# Reshaping a nanobody against a putative amidase

The target is a putative amidase domain-containing protein from Eubacteriales: MKNSGFYIMEYNREKAVEYAAKWAFSRNPQYYNFDKLGGDCTNFVSQVIFAGGGVMNYTPVYGWYYLSAQKRTASWTGVNYLYNFLTSNKGSGPFAEQVDAKDIKPGDIIQLSFGGAPNYNHSLVVVKVGLKSSAENIYIAAHTEDRFDYPLTNYSWSDIRYLHICGIRKNL

The starting nanobody, numbered sequentially rather than by an antibody scheme, is: QLQLVESGGGLVQAGGSMRLSCAASGSVIFRYSGWHRQAPGKQRELVAAIYSGKTVYDDSVKGRFTISRDNTKNTVYLQMNSLKVEDTAVYYCARQSNSRDGRPYWGQGTQVTVSS

Predicted complex (target, then binder):
């Protein structure tokens, strides 16, 4: 009966998408606006994940949390840092795996590289997926350029990665 | 080019009702339509939005405000009931078209003043 002091909660994709719809064309004043400091895309995506999951990881340096602009992890606002956190997190909070486009669901994350891997530049949240399992049927929300229900294929990219949020770990 | 024409603002007593309208020129199809407001000294905040047959509301207006859309008139509405003094703000319509650009278009804003 040993599950290491965590249980896995379901990621609430409906709440995640609702948050994205609420804030896609504005900025939540509980968070700093990074538009003029390299962009707000990953900060927005982190907020969406938190709205669907409700659990941060307070591990210093390598966790995923936001307390203030000055007290946040690099993973909260950085494209590659978010990827590294989500795909390696064995502790509290959200965890993800890289998947193909066909396995993406609303509330999941997409990251784009405009100059080629491994330098990813943009974080997107999925808000709608059509009936066919392909990139042509994926619609996103994003900050920097404010987008909601925006076709993924309107972007041009050199490389793309799809992150499926598997669940949320919470301490017992 | 594309223009959003807002109407319906003005002065109303607390407890009263008011309906805002936002009509778009031409036959552009919108995927998103929403209302934002900005009170003096505050940041612009979402009030309500309608997209893909769904609606979202700020918690402060749930149960009092209703967003709706009439696609035949290319118009989005905000019905505001049980108005409170804290609803006083400039209300802006924001709508996102199907264009490749994808950015929202914003109206000029209409003042709503709720007196006690």
């Amino acid at each position: 009966m040993k599950n290491s002091g965590f249980y896995i909660m379901e990621y609430n994709r409906e709440k995640a998408v609702e948050y994205a719809a609420k804030w896609a064309f504005s900025r939540n004043p509980q968070y700093y606006n990074f538009d003029k400091l390299g962009g707000d895309c990953t900060n927005f995506v982190s907020q969406v994940i938190f709205a669907g999951g409700g659990v941060m990881n307070y591990t210093p340096v390598y966790g995923w949390y936001y307390l203030s602009a000055q007290k946040r992890t690099a993973s909260w606002t950085g494209v590659n840092y978010l990827y590294n956190f989500l795909t390696s997190n064995k502790g509290s909070g959200p965890f993800a795996e890289q998947v193909d486009a066909k396995d993406i669901k609303p509330g999941d994350i997409i990251q784009l590289s405009f100059g080629g891997a491994p330098n990813y530049n943009h974080s997107l949240v999925v808000v709608k997926v059509g009936l066919k399992s392909s990139a042509e049927n994926i619609y996103i929300a994003a900050h920097t350029e404010d987008r909601f229900d925006y076709p993924l294929t309107n972007y041009s990219w050199s490389d793309i990665r799809y992150l499926h949020i598997c669940g949320i770990r919470k301490n017992l | 080019q594309l223009q959003l024409v807002e109407s319906g603002g003005g002065l109303v007593q607390a407890g009263g009702s008011m309906r805002l309208s936002c009509a778009a020129s031409g036959s552009v199809i919108f995927r998103y339509s929403g209302w934002h407001r900005q009170a003096p000294g505050k940041q612009r905040e979402l009030v309500a939005a309608i997209y893909s047959g769904k609606t979202v509301y700020d918690d402060s207006v749930k149960g009092r405000f209703t967003i709706s859309r009439d696609n035949t008139k290319n118009t989005v509405y905000l019905q505001m009931n049980s108005l409170k003094v804290e609803d006083t703000a400039v209300y802006y319509c924001a709508r996102q078209s199907n264009s490749r650009d994808g950015r929202p278009y914003w109206g000029q804003g209409t003042q709503v003043t709720v007196s006690s």

All structures and binding effects described here are computed predictions, not laboratory measurements.

## CDR3 and the neighbouring loops

The first mutant carries N98V in CDR3, where Asn98 makes no lasting contact with the target. The replacement is predicted to be tolerated, and the starting design remains the parent, the best design so far. Val98 finds no steady partner either, which may explain the indifference, although the binder's Trp106 now rests on target Phe25.

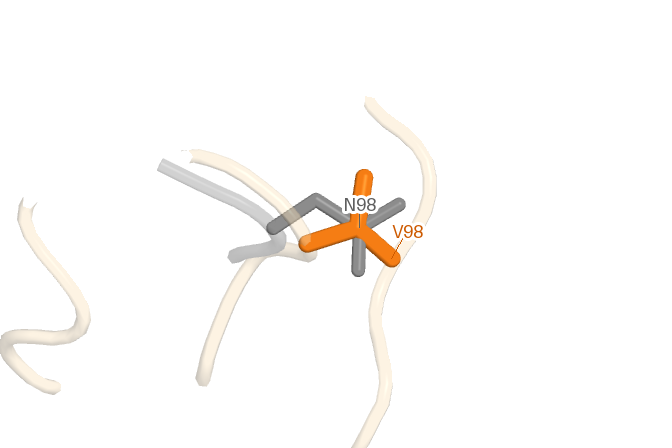
N98V, with the old side chain gray and the new one orange; target residues, blue in other close-ups, are too distant to draw. Here and below, any dashes link polar atoms that lie close in one sampled model; the text goes by what most predictions agree on, which may be fewer bonds.

The next mutant combines R31I, Y51N, R100L and R103I. Tyr51 in CDR2 lies against target Ala21 and Phe148, while the three arginines, in CDR1 and CDR3, only graze the target. By the score, this mutant is far inferior, and it is dropped. It cannot be placed reliably on the target. Losing the ring at position 51 is a plausible cause, but the four replacements cannot be separated.

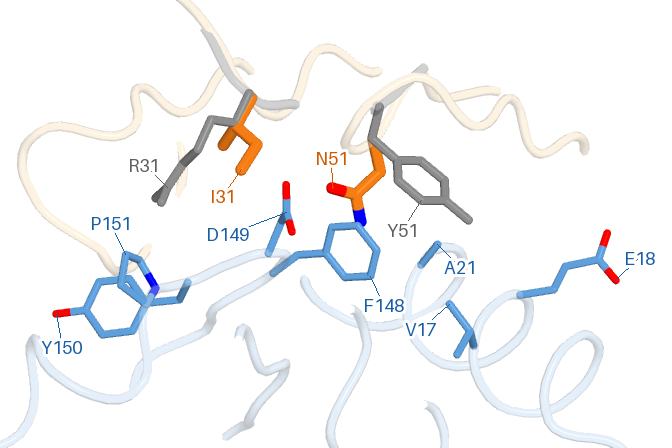
Y51N and R31I, laid onto the parent's pose near target Ala21, Phe148 and Asp149.

## CDR2 and the surface around target Ala21

Y51W changes the same tyrosine, and comes with Q96S in CDR3. Gln96 leans on target Phe25 and hydrogen-bonds to the backbone of target Phe148. The pair is predicted to be advantageous, and this mutant becomes the parent.

Trp51 keeps the tyrosine's partners and also reaches target Asp149, while Ser96 retains only faint contacts. Elsewhere, binder Ser52 gains a hydrogen bond to target Lys128, and binder Asn98 engages target Pro151 and Asn154. The larger ring probably covers this patch more fully, though the smaller serine may also let the loops settle.

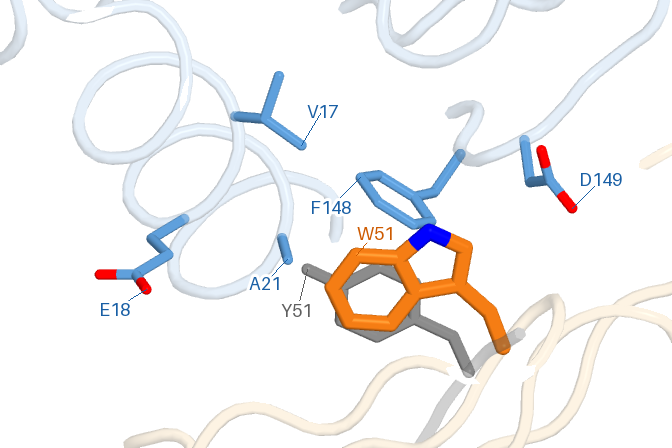
Y51W beside target Ala21, Phe148 and Asp149.

Also in CDR2, V56L lengthens a valine that touches only target Glu18. The mutant is superior by the score and takes over as parent. Leu56 spans Glu18, Ala21 and Lys22 on the target helix. Glutamate and lysine have nonpolar stems beneath their charged tips, so the likely benefit is broader hydrophobic packing. This time the credit belongs to a single replacement.

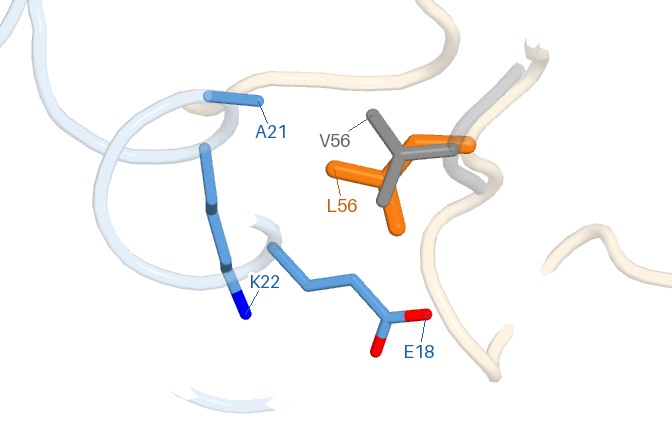
V56L alongside target Glu18, Ala21 and Lys22.

S52W and R103H come next. Ser52 hydrogen-bonds to target Lys128 and Asp149, and Arg103 brushes target Asp146 and Arg147. The combination is predicted to be damaging, so the parent stays. Trp52 lies against Lys128 but makes neither hydrogen bond, which suggests that a small hydroxyl suits this charged spot better than a bulky ring. His103 remains peripheral, and a backbone bond to target Arg147 moves from binder Asp101 to Gly102.

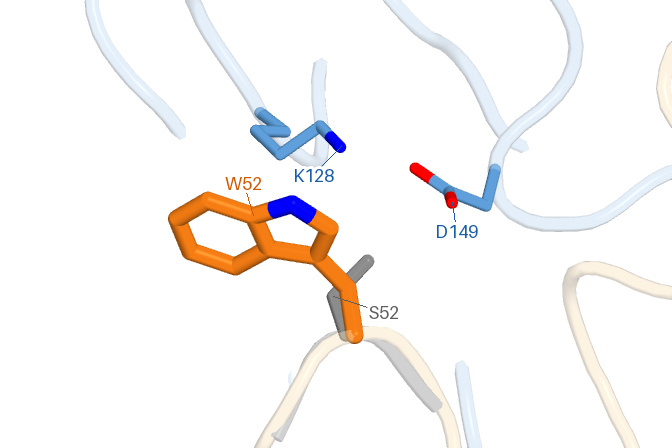
S52W next to target Lys128 and Asp149.

## CDR3 along the target strand

R103Q and P104E alter the lightly engaged Arg103 and its neighbour Pro104, which sits on target Phe25. The result is inferior by the score and is not kept. Gln103 hardly reaches target Arg147. Glu104 still meets Phe25, but it brings a negative charge close to target Asp146. That repulsion, or the loss of proline's rigidity, could account for the decline.

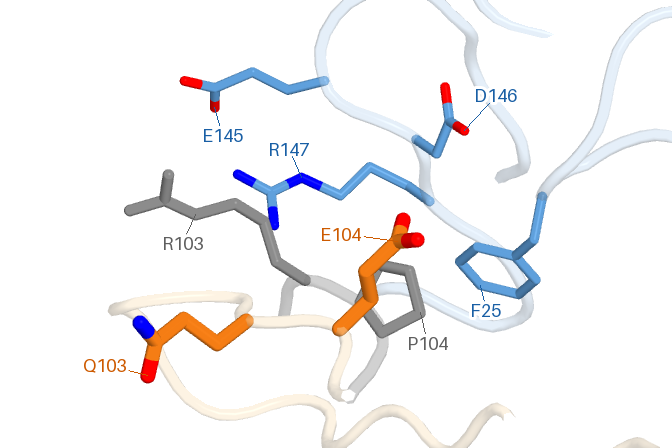
P104E and R103Q with target Phe25, Asp146 and Arg147.

R100K exchanges one positive side chain for another. In the parent, Arg100 hydrogen-bonds through its backbone to target Tyr150 and also bonds to the backbone of target Asn154. The score is essentially unchanged, and so the parent stands. Lys100 keeps only the Tyr150 bond, implying that arginine's link to Asn154 is dispensable.

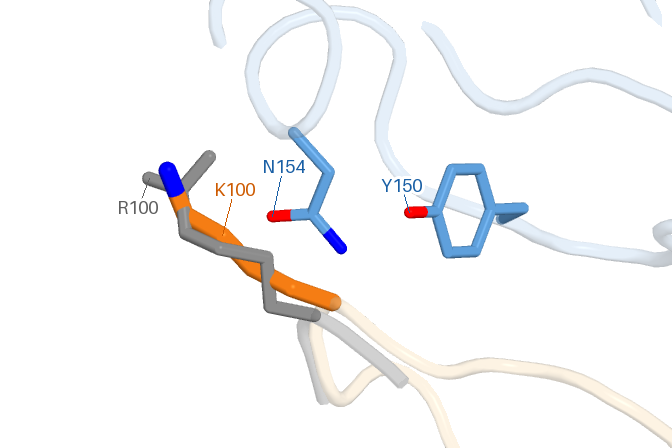
R100K near target Tyr150 and Asn154.

## The aromatic patch and the CDR3 tip

R31S, W51Q, L56H and S96K together involve all three loops. Arg31 forms a salt bridge with target Asp149 while lying near the like-charged target Lys128. Trp51 covers target Ala21 and Phe148, Leu56 lines the helix, and Ser96 meets target Phe25. This set is predicted to be severely damaging and is discarded. No dependable binding arrangement emerges, perhaps because polar side chains now face a largely nonpolar patch.

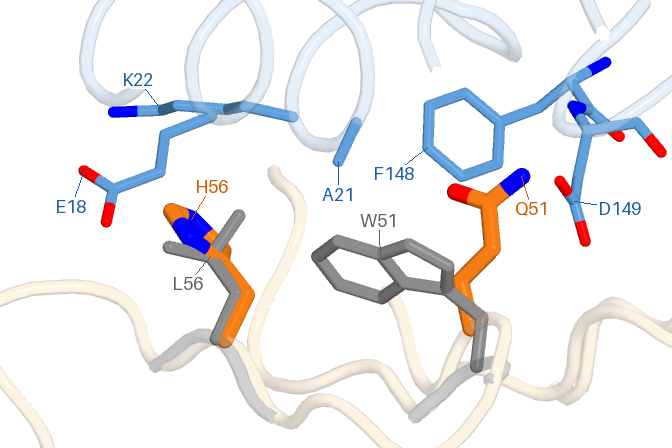
W51Q and L56H, overlaid on the parent's pose beside target Glu18, Ala21, Lys22 and Phe148.

R100K returns with D101G. Arg100 has its bonds to target Tyr150 and Asn154, and the Asp101 backbone bonds to target Arg147. Both replacements together are predicted to be tolerated, without displacing the parent. Lys100 rests on Asn154, Gly101 takes over the Tyr150 bond, and binder Gly102 picks up Arg147. The loop seems able to pass backbone bonds between neighbours at little cost.

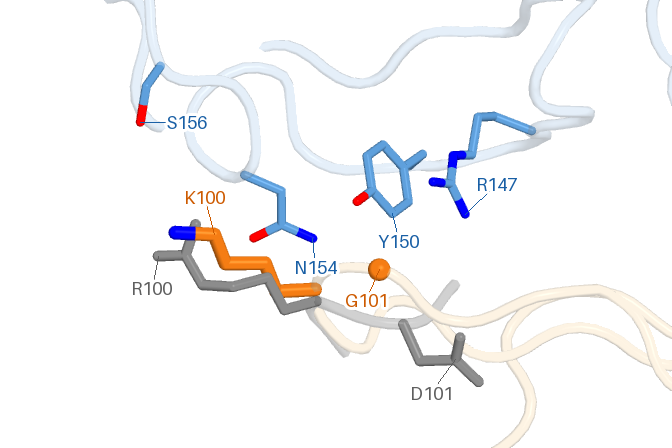
R100K and D101G with target Arg147, Tyr150 and Asn154.

Another mutant pairs R100K with N98V. In the current parent, Asn98 lies on target Pro151 and bonds through its backbone to target Asn154, a partner it shares with Arg100. The mutant is level with the parent by the score and is not adopted. Val98 only skims Asn154, while Lys100 packs there and holds the Tyr150 bond. Binder Arg31 gains contact with target Tyr139, so gains may offset losses.

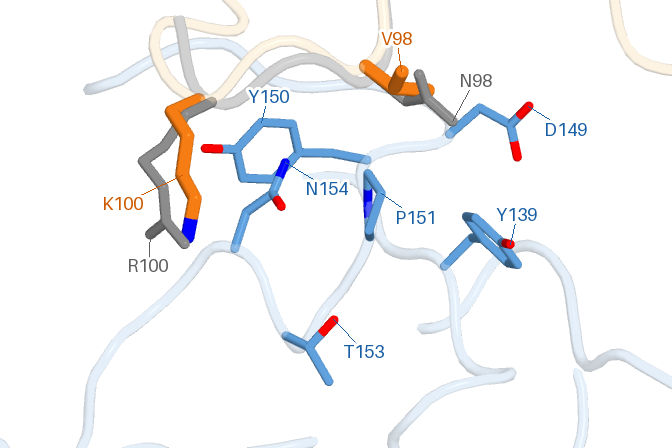
R100K and N98V near target Tyr139, Tyr150, Pro151 and Asn154.

Y32I, W51E, R100V and P104L are then tried together. Tyr32 in CDR1 contacts target Phe25 and Phe148, rings that binder Pro104 and Trp51 respectively also touch, while Arg100 bonds to target Tyr150 and Asn154. The mutant is greatly inferior by the score and is set aside. Its position on the target is too uncertain to assign contacts. Removing two aromatic rings and pointing a carboxylate at a hydrophobic surface is a likely explanation, though no replacement is isolated.

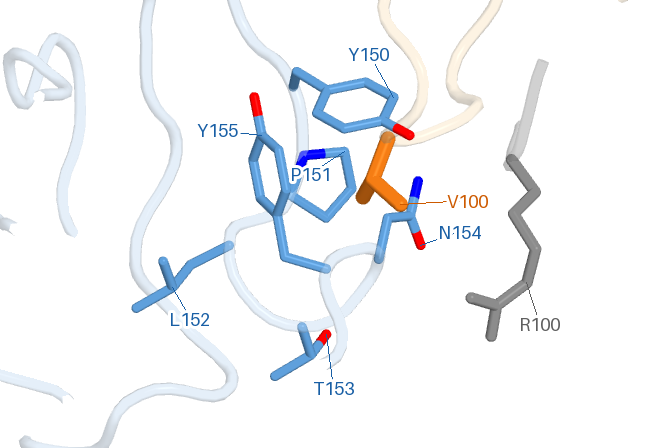
R100V, laid onto the parent's pose near target Tyr150, Pro151 and Asn154.

## The CDR3 backbone and its flanks

N98S and G102T change Asn98, on target Pro151 and Asn154, and Gly102, which lightly contacts target Asp146, Arg147 and Tyr150. The pair is predicted to be damaging and goes no further. Ser98 preserves the asparagine's contacts, and Thr102 adds a backbone bond to Arg147. However, binder Ser99 and Arg100 lose their backbone bonds to target Asn154 and Tyr150. A branched threonine may distort a turn that glycine makes easily.

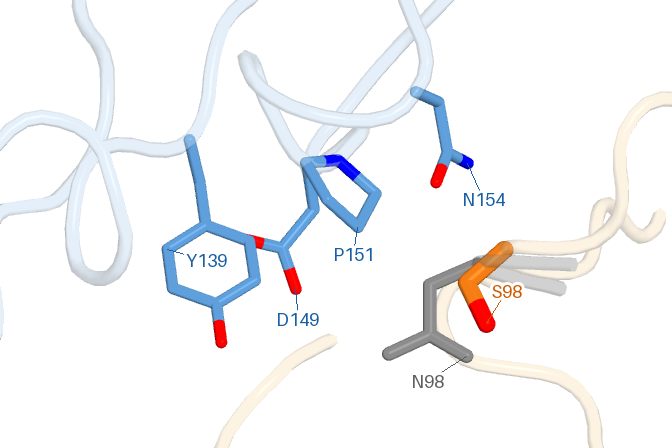
N98S beside target Pro151 and Asn154.

R100Y and G102M replace the same glycine along with the arginine that bonds to target Tyr150 and Asn154. By the score, the mutant is markedly inferior, leaving the parent in place. Met102 lies against Tyr150, but Tyr100 has no stable partner, and binder Ser99 again loses its bond. Both mutants that replace Gly102 thus shed backbone bonds nearby, although neither tests that position alone.

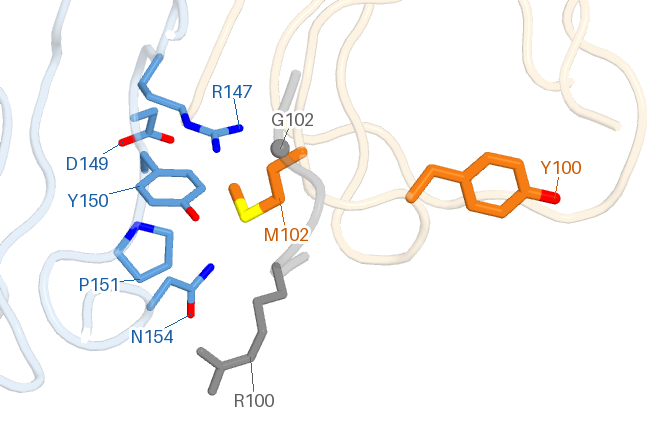
G102M and R100Y with target Arg147, Tyr150 and Asn154.

The next combination is R31D, N98V, R100K and R103G. Arg31 lies near both Lys128 and Asp149 of the target, Asn98 and Arg100 hold the target stretch from Tyr150 to Asn154, and Arg103 grazes target Asp146 and Arg147. The set is predicted to be advantageous, and all four replacements enter the new parent.

Gly103 takes over the backbone bond to Arg147 from binder Asp101. Val98 keeps the asparagine's contacts, and Lys100 keeps the Tyr150 bond. Since N98V with R100K is neutral, the gain probably involves R31D or R103G. Glycine may let the loop approach more comfortably. Asp31, however, trades a salt bridge for a like charge near target Asp149, so the contacts do not fully explain the result.

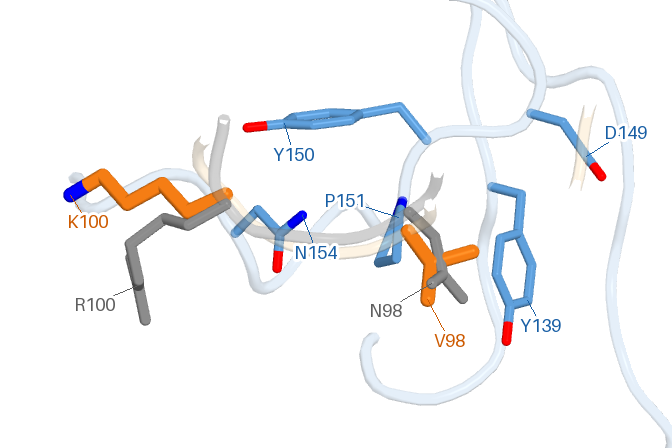
N98V and R100K alongside target Tyr150, Pro151 and Asn154.

L56V and G103L alter the leucine spanning target Glu18, Ala21 and Lys22 and the glycine bonded to target Arg147. This pair is predicted to be strongly damaging and is rejected. Val56 reaches only Glu18. Leu103 packs against target Glu145 and Arg147, and the Arg147 bond returns to binder Asp101, while binder Val98 and Lys100 lose their backbone bonds. Undoing V56L probably explains part of the loss, and a shifted CDR3 may add to it.

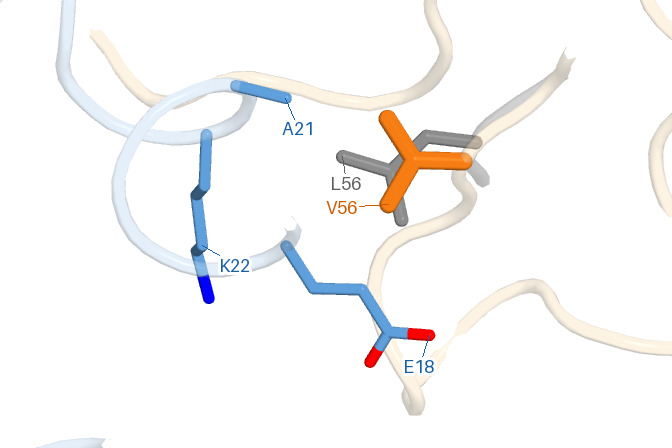
L56V facing target Glu18, Ala21 and Lys22.

## The whole interface

The best design carries R31D, Y51W, V56L, Q96S, N98V, R100K and R103G, and is far superior to the start by the score, with a confidently modelled interface.

Its sequence is: QLQLVESGGGLVQAGGSMRLSCAASGSVIFDYSGWHRQAPGKQRELVAAIWSGKTLYDDSVKGRFTISRDNTKNTVYLQMNSLKVEDTAVYYCARSSVSKDGGPYWGQGTQVTVSS

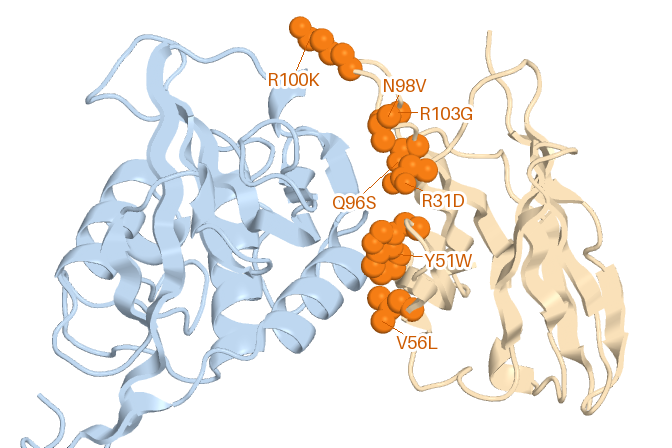
The final complex, with the target pale blue, the binder pale orange and side chains that differ from the start as orange spheres.

The predictions favor a binder that covers target Ala21, Phe25 and Phe148 with aromatic and nonpolar side chains, here Tyr32, Trp51, Pro104 and Trp106. Along the target helix they favor leucine over valine at binder position 56, the one gain traced to a single replacement. Polar contacts border this patch, with the binder's small Ser52 bonding to target Lys128 and Asp149, and binder Asp58 pairing with target Lys22.

In CDR3, the predictions favor a backbone free to hydrogen-bond to target Arg147, Tyr150 and Asn154. Binder position 98 accepts asparagine or valine and position 100 arginine or lysine, while glycine appears to suit 102 and 103. Judging from mutants with several replacements, the things to avoid are polar, nonaromatic residues at 51, bulk at 52, a negative charge at 104, and larger side chains in place of those two glycines.